The target is a response regulator receiver domain-containing protein from Deinococcus.

Target sequence: MTLDPREFPRHILLVEDNDDDVMLAQRALAERGATQVTAVTRAAQALDYLYRRGEYADRAEDDPALVVLDLSLPDGSGLDVLRQLQNDPRMRHIPVVVLTVSEKDADRSESYAAGASVFLQKPVQYQDFVATMRAIGRFWRDLQFGEEEGS

Starting minibinder: MGEARRRLVRYVSTNKNPYLKRTFRYIEENPHLTPFYVVVAVFYFGPKERNRRELIEFLRLLYEAAVEEGASPELLRVIRLELARLEAMQ

Predicted starting complex, target first:
Amino acid sequence: MTLDPREFPRHILLVEDNDDDVMLAQRALAERGATQVTAVTRAAQALDYLYRRGEYADRAEDDPALVVLDLSLPDGSGLDVLRQLQNDPRMRHIPVVVLTVSEKDADRSESYAAGASVFLQKPVQYQDFVATMRAIGRFWRDLQFGEEEGS
Amino acid sequence: MGEARRRLVRYVSTNKNPYLKRTFRYIEENPHLTPFYVVVAVFYFGPKERNRRELIEFLRLLYEAAVEEGASPELLRVIRLELARLEAMQ
């Protein structure tokens, strides 16, 4: 735990109900194997995962360092997840990135009011979606191992 | 290029911190992900005092360039909140 911070497990919780998007995102975010991506498909599962409840009561993994959250989930709105995390001082330290197809200004404003760190619109085309996930994953990985100087 | 953008580019080009230069390169290559890059850079670099001071200057310059360029209220809000977060760490 107190070893070199660059050796910390890099764990992303992905909350997304579309199976194709989950598969594409997991592959792109974990490209080259350094980043652990756990996927859940429901708001309740995300909360159970984060709070170590229900089927995740005995999870061994460290807490996620990043949550990527779609607003449109089968059991309700991702905004409820955000509001619960924002209202809990124990959970406010985890950055939440909303990644959703919504183009509504209201969803963006409500996400930030509910505690989102970032709101990103999910690309419609699969190629752009994969490129976006790869750019996120590459940056995330380079922060962990980015000690190459100048050049 | 506007004056604020020139100041930002000059600061980055003369800065020796490879994380800051790399973050700026990612922003240049994927401008629509700028809010994400800013948030994650603050999360990783902000706790280290040396990186924190450089990040504060970088974000101030990025903010000025963003204002000059008519950036969305969303980007301006993210930069402002992350600046406040860094300053609270001092």

All structures and effects on binding described here are computed, not measured.

What happens when the binder changes Thr23 to Ile in helix 2, Leu33 to Gln in the following loop, and Tyr37 to Glu in helix 3? It ranks far worse, so the starting design remains the incumbent, the best so far. Thr23 and Tyr37 originally touch the target's Phe139, and Leu33 its Leu120 and Thr132, but the variant has no reliable placement. Polar groups may suit this greasy surface poorly, though no single change can be blamed.

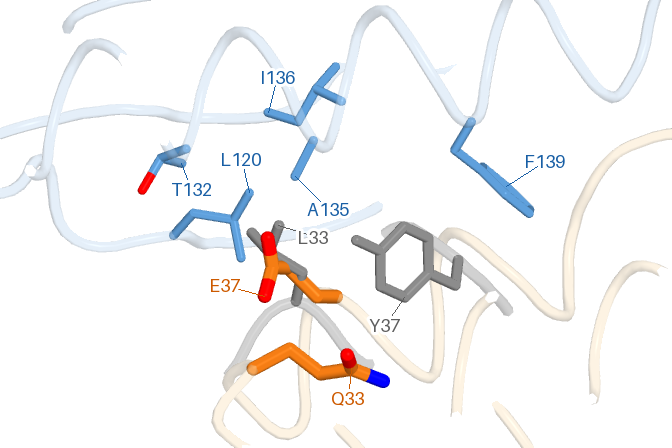
Leu33 to Gln and Tyr37 to Glu are overlaid on the earlier pose, with old side chains gray, new ones orange, and target residues, including Leu120 and Phe139, blue. Here and below, any dashes link polar atoms that lie close in one sampled model; only those that persist from model to model count as bonds in the text.

How does Leu33 to Gln fare alone? It is predicted to weaken binding greatly. The binder again finds no convincing position, suggesting that an amide cannot replace leucine's hydrocarbon against the target's Leu120 and Thr132.

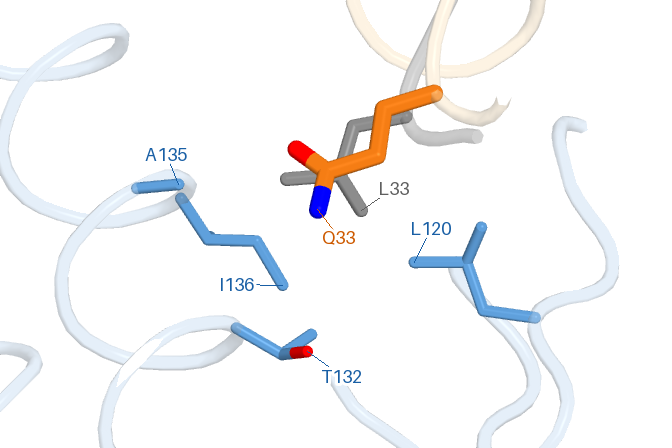
Leu33 to Gln is shown beside target Leu120 and Thr132.

What if helix 2 takes Tyr19 to Phe, Arg22 to Gln and Tyr26 to Trp? The result is a large predicted loss. In the incumbent, Tyr19 and Arg22 touch the target's Gly146, while the two tyrosines hydrogen-bond to its Gly146 backbone and Asp142, respectively. Removing both hydroxyls may matter, but the new complex is too uncertain to tell.

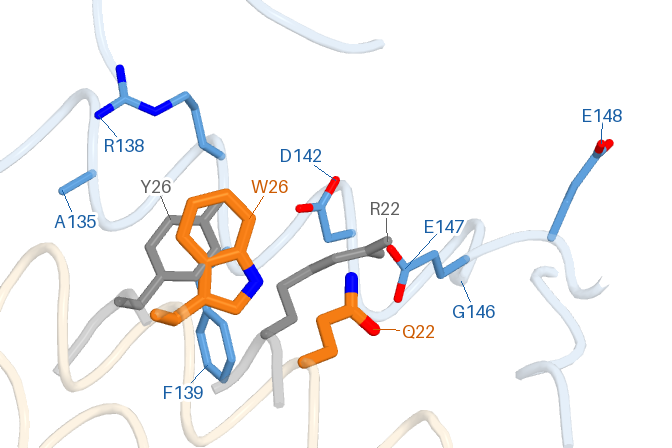
Tyr26 to Trp and Arg22 to Gln appear near target Phe139, Asp142 and Gly146.

Where does a round combining Tyr26 to Gly, Leu33 to Met and Tyr44 to Ser land? Far behind in the prediction, with no dependable binding mode. It removes one ring from the target's Arg138 and Phe139 and another from its Trp140 and Leu143. Glycine may also loosen helix 2, and methionine's own effect is unknown.

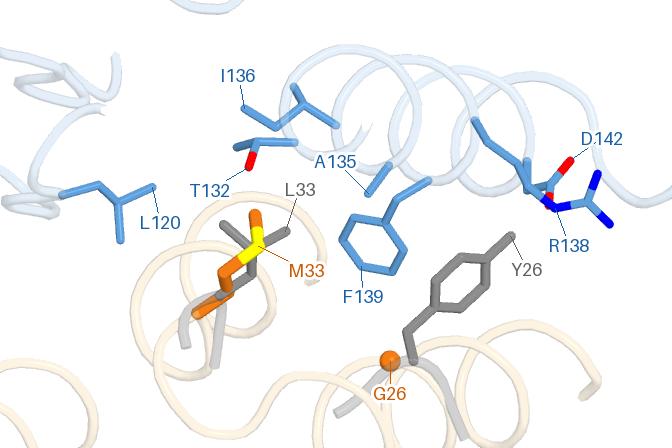
Leu33 to Met and Tyr26 to Gly appear with target Leu120, Arg138 and Phe139.

What does Tyr26 to Val do by itself? It ranks worse. Valine still touches the target's Phe139 but loses its Arg138 and the hydrogen bond to its Asp142, and the binder's Thr23 and Val40 also lose contacts. This position seems to need more reach and a polar tip.

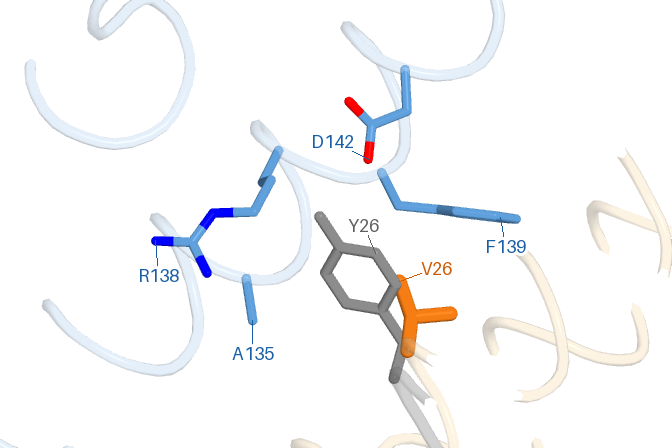
Tyr26 to Val is drawn with target Arg138, Phe139 and Asp142.

How does helix 3 respond to Phe36 to Met? The design is much less likely to bind, by the model. Phe36 nestles among the target's Leu66, Val97, Ile136 and Phe139, whereas the variant cannot be placed with confidence. A flexible chain probably fills this hydrophobic pocket less well than a broad ring.

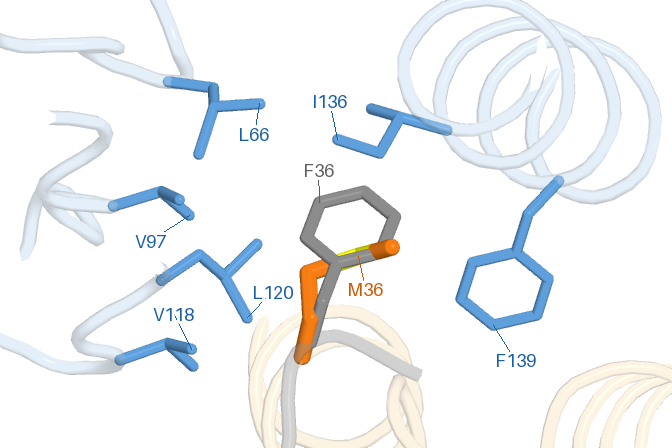
Phe36 to Met sits among target Leu66, Val97, Ile136 and Phe139.

What about Leu33 to Asn? This is a large predicted loss. The contacts with the target's Leu120 and Thr132 give way to an uncertain arrangement, as with glutamine, reinforcing the inference that this spot needs a nonpolar side chain.

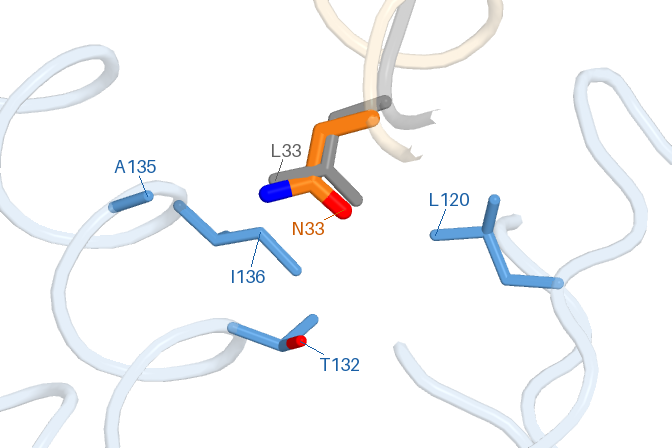
Leu33 to Asn is shown near target Leu120 and Thr132.

Does Tyr44 to Phe, in helix 3, make a difference? Predicted binding is about the same, and the incumbent stays. The ring keeps the target's Trp140 and Leu143 and adds its Phe8, so the hydroxyl appears dispensable here.

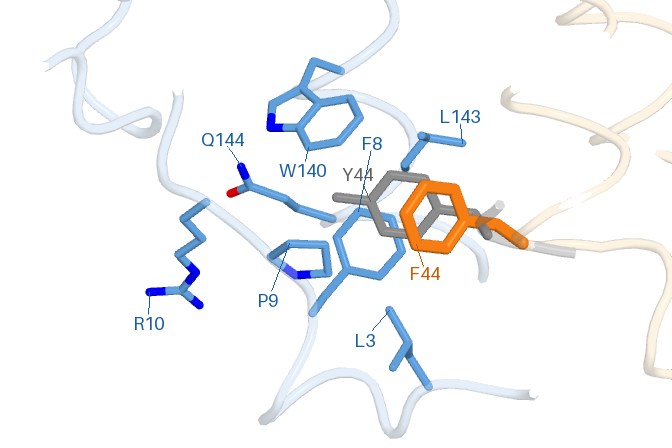
Tyr44 to Phe appears beside target Phe8, Trp140 and Leu143.

And the opposite change next door, Phe43 to Tyr? It ranks about level and is not kept. The ring trades the target's Pro95 for its His93, while the binder's Leu33, Val39 and Glu74 shed contacts. Either ring seems acceptable.

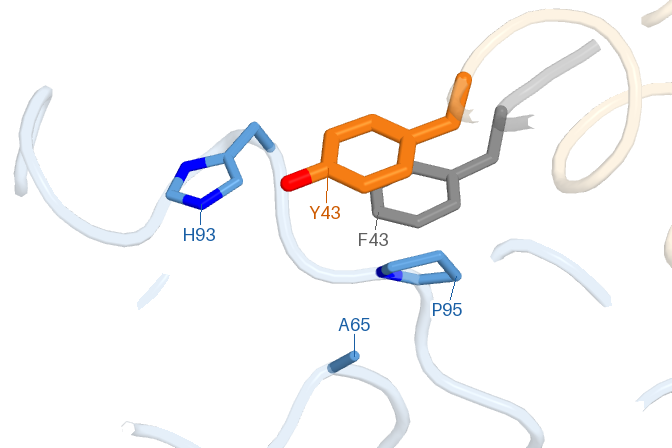
Phe43 to Tyr is drawn with target His93 and Pro95.

What follows from Tyr19 to Arg? It is predicted to strengthen binding, and the variant becomes the incumbent. Tyrosine's packing and backbone hydrogen bond at the target's Gly146 give way to contact with its Glu147. A positive charge may suit that acidic neighbour, although no salt bridge appears there. Elsewhere, the binder's Glu74 loses its salt bridge to target Arg108 and its hydrogen bond to target Tyr112.

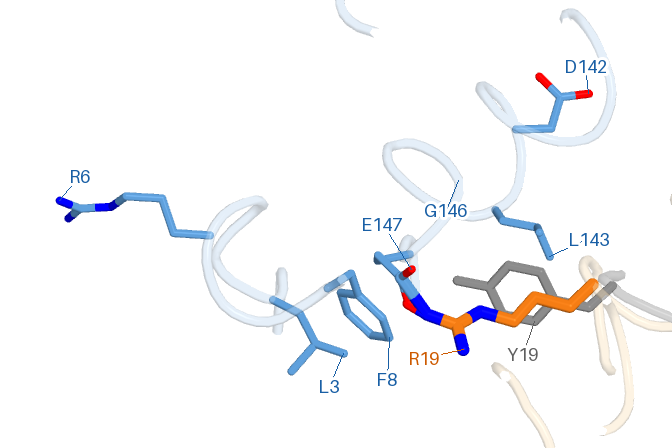
Tyr19 to Arg is shown near target Gly146 and Glu147.

With Arg19 carried forward, how does Pro35 to Phe do? It ranks far worse, with no trustworthy bound structure. In the starting complex, this proline, early in helix 3, rests against the target's Val118. A bulky ring may not fit there, or proline may help shape the helix's beginning.

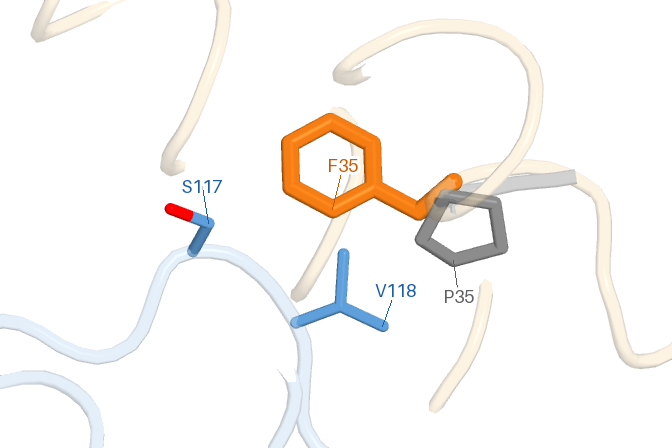
Pro35 to Phe appears beside target Ser117 and Val118.

What is the effect of Phe36 to Leu? The variant comes out behind in the prediction. Phenylalanine reaches the target's Leu66, Val97, Val118, Ile136 and Phe139, while leucine retains only Ile136. Together with the methionine round, this suggests that the pocket needs size and shape as well as hydrophobicity.

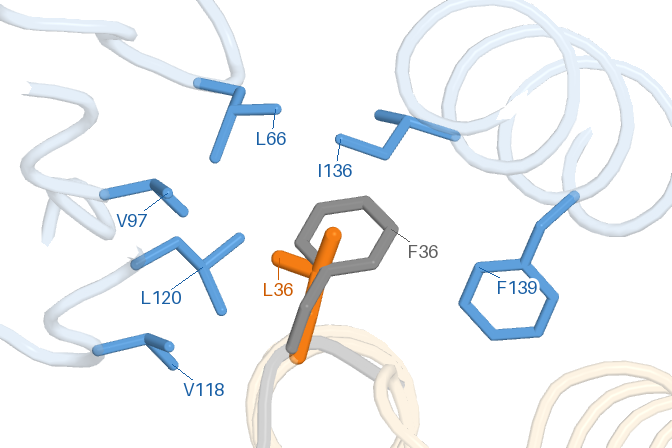
Phe36 to Leu sits among target Leu66, Val97, Ile136 and Phe139.

Does Lys48 to Ser, in a binder loop, matter? It brings a predicted loss. Neither residue touches the target steadily. The binder's Tyr26 stops packing against target Asp142 while its Glu74 regains the salt bridge, so the contacts offer no clear explanation.

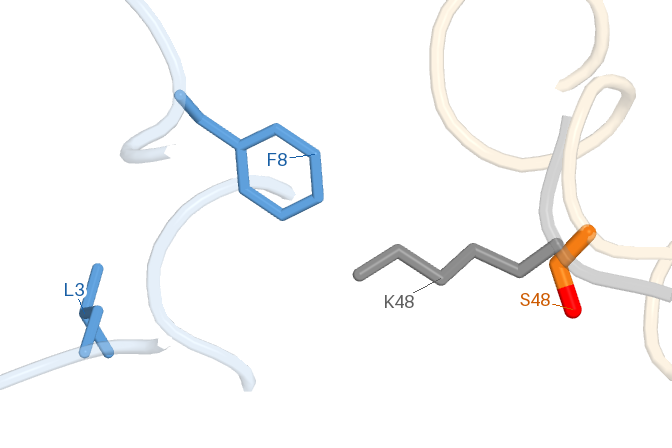
Lys48 to Ser is drawn with target Leu3 and Phe8.

How about Pro18 to Thr in helix 2? The ranking hardly moves, and proline stays. Proline only grazes the target's Glu148 and Gly150, and threonine its Glu147, so little seems to be at stake.

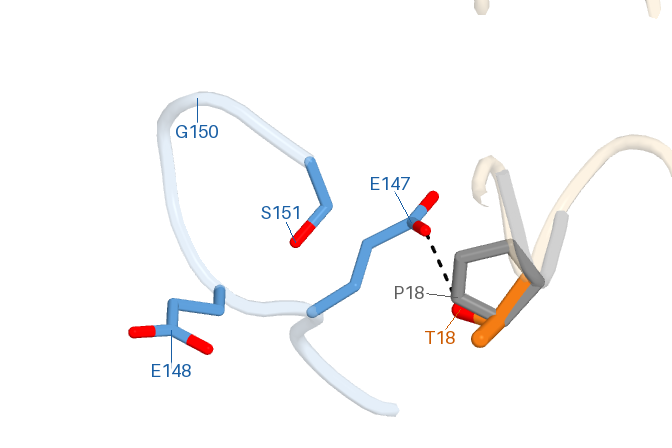
Pro18 to Thr appears near target Glu147, Glu148 and Gly150.

What comes of combining Arg19 to Lys, Asn30 to Leu in a loop, and Glu74 to Thr in helix 5? Binding is predicted to weaken sharply. In the incumbent, Arg19 meets the target's Glu147, Asn30 brushes its Ala135, and Glu74 lies against its Arg108 and Tyr112. The variant's position is unresolved, and the three effects cannot be separated.

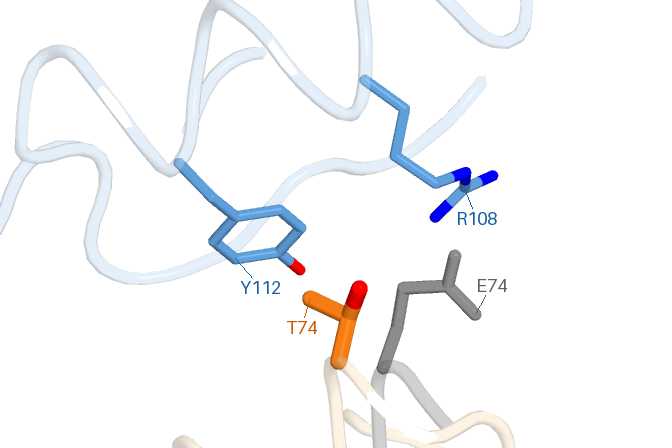
Glu74 to Thr is overlaid on the earlier pose beside target Arg108 and Tyr112.

Where does Tyr44 to Leu leave the design? It is less likely to bind, by the model. Leucine keeps the target's Leu143 and picks up its Phe8 and Gln144, but loses its Pro9, Trp140 and a hydrogen bond to its Ala65 backbone. Since phenylalanine is tolerated in an earlier round, the missing ring is a likelier cause than the missing hydroxyl.

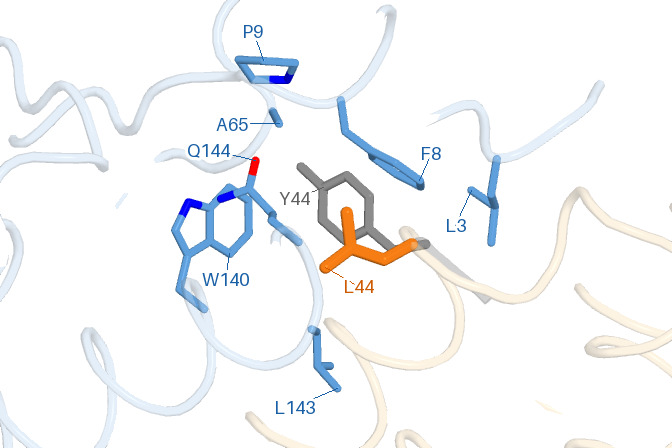
Tyr44 to Leu is shown with target Phe8, Ala65, Trp140 and Leu143.

What does Val78 to Glu do in helix 5? It comes out ahead in the prediction and joins the incumbent. Valine simply leans on the target's Tyr112, whereas glutamate also hydrogen-bonds to it and forms a salt bridge with target Arg108. Matching these polar partners plausibly explains the gain, though contacts also shift at the binder's Leu33, Phe43 and Tyr44.

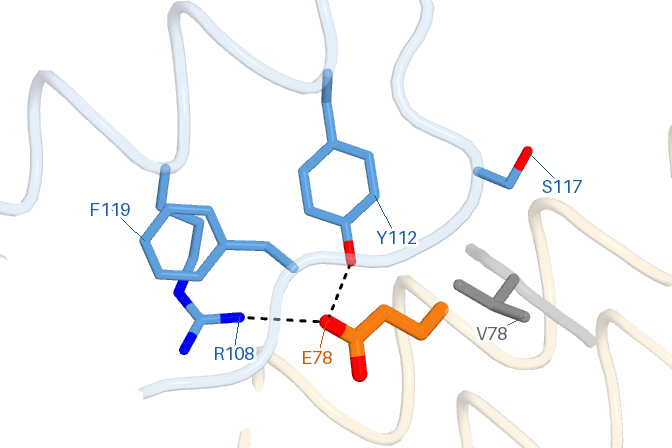
Val78 to Glu appears beside target Arg108 and Tyr112.

How do Thr23 to Val, Tyr26 to His and His32 to Gln fare together? They bring a predicted gain, and all are kept. Val23 packs against the target's Phe139, which threonine only skims in the previous incumbent. His26 preserves contact with target Arg138 and Phe139 and the hydrogen bond to target Asp142, though not the one to Arg138's backbone. Gln32, in the loop, gives up a faint contact with target Thr132, and the binder's Arg25 gains a salt bridge to Asp142. Better nonpolar packing and charge pairing may both help, but no change is tested alone.

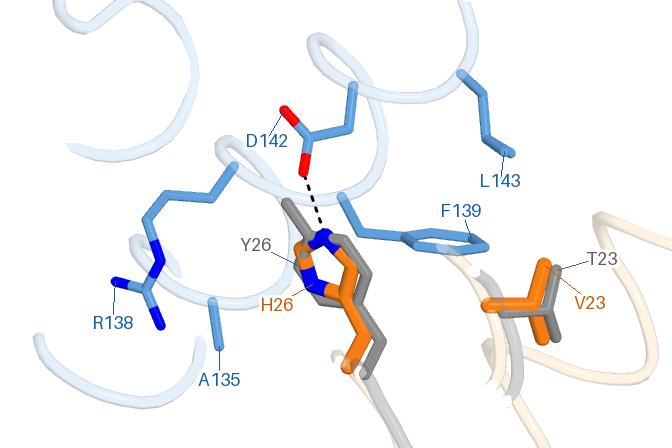
Tyr26 to His and Thr23 to Val appear with target Arg138, Phe139 and Asp142.

This design is the best overall and ranks far better than the start. It carries Tyr19 to Arg, Thr23 to Val, Tyr26 to His, His32 to Gln and Val78 to Glu.

Final sequence: MGEARRRLVRYVSTNKNPRLKRVFRHIEENPQLTPFYVVVAVFYFGPKERNRRELIEFLRLLYEAAVEEGASPELLREIRLELARLEAMQ

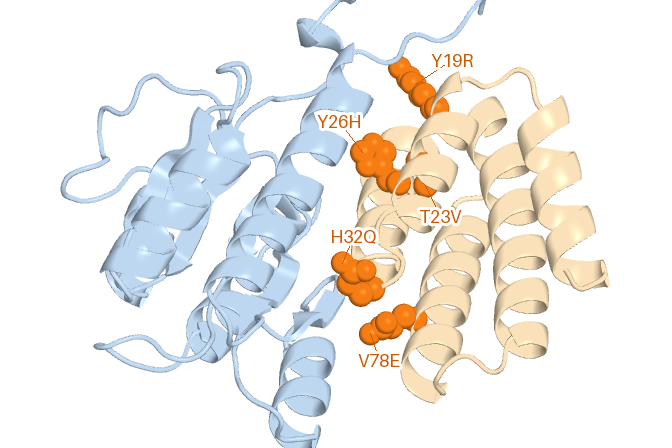
The whole final complex shows the target in pale blue and the binder in pale orange, with changed side chains as orange spheres.

For this target, the predictions favor a hydrophobic core with polar partners around it. Binder helix 3 supplies most of the core: phenylalanine at 36 for the pocket around target Val97 and Ile136, and aromatic rings at 43 and 44 near target Pro95 and Trp140, supported by the binder's Tyr37, Val39, Val40 and Phe45. Leucine at 33 and proline at 35 are worth keeping.

Around that core, the predictions favor arginine at binder position 19, although it has no steady contact in the final complex, and glutamate at 78, facing target Arg108 and Tyr112. Position 26 appears to suit tyrosine or histidine, rings that cover target Phe139 while hydrogen-bonding to target Asp142, with histidine tried only alongside Val23 and Gln32. The changes to avoid, by the model, are amides at 33, a bulky ring at 35, nonaromatic replacements at 26, 36 or 44, and serine in place of Lys48.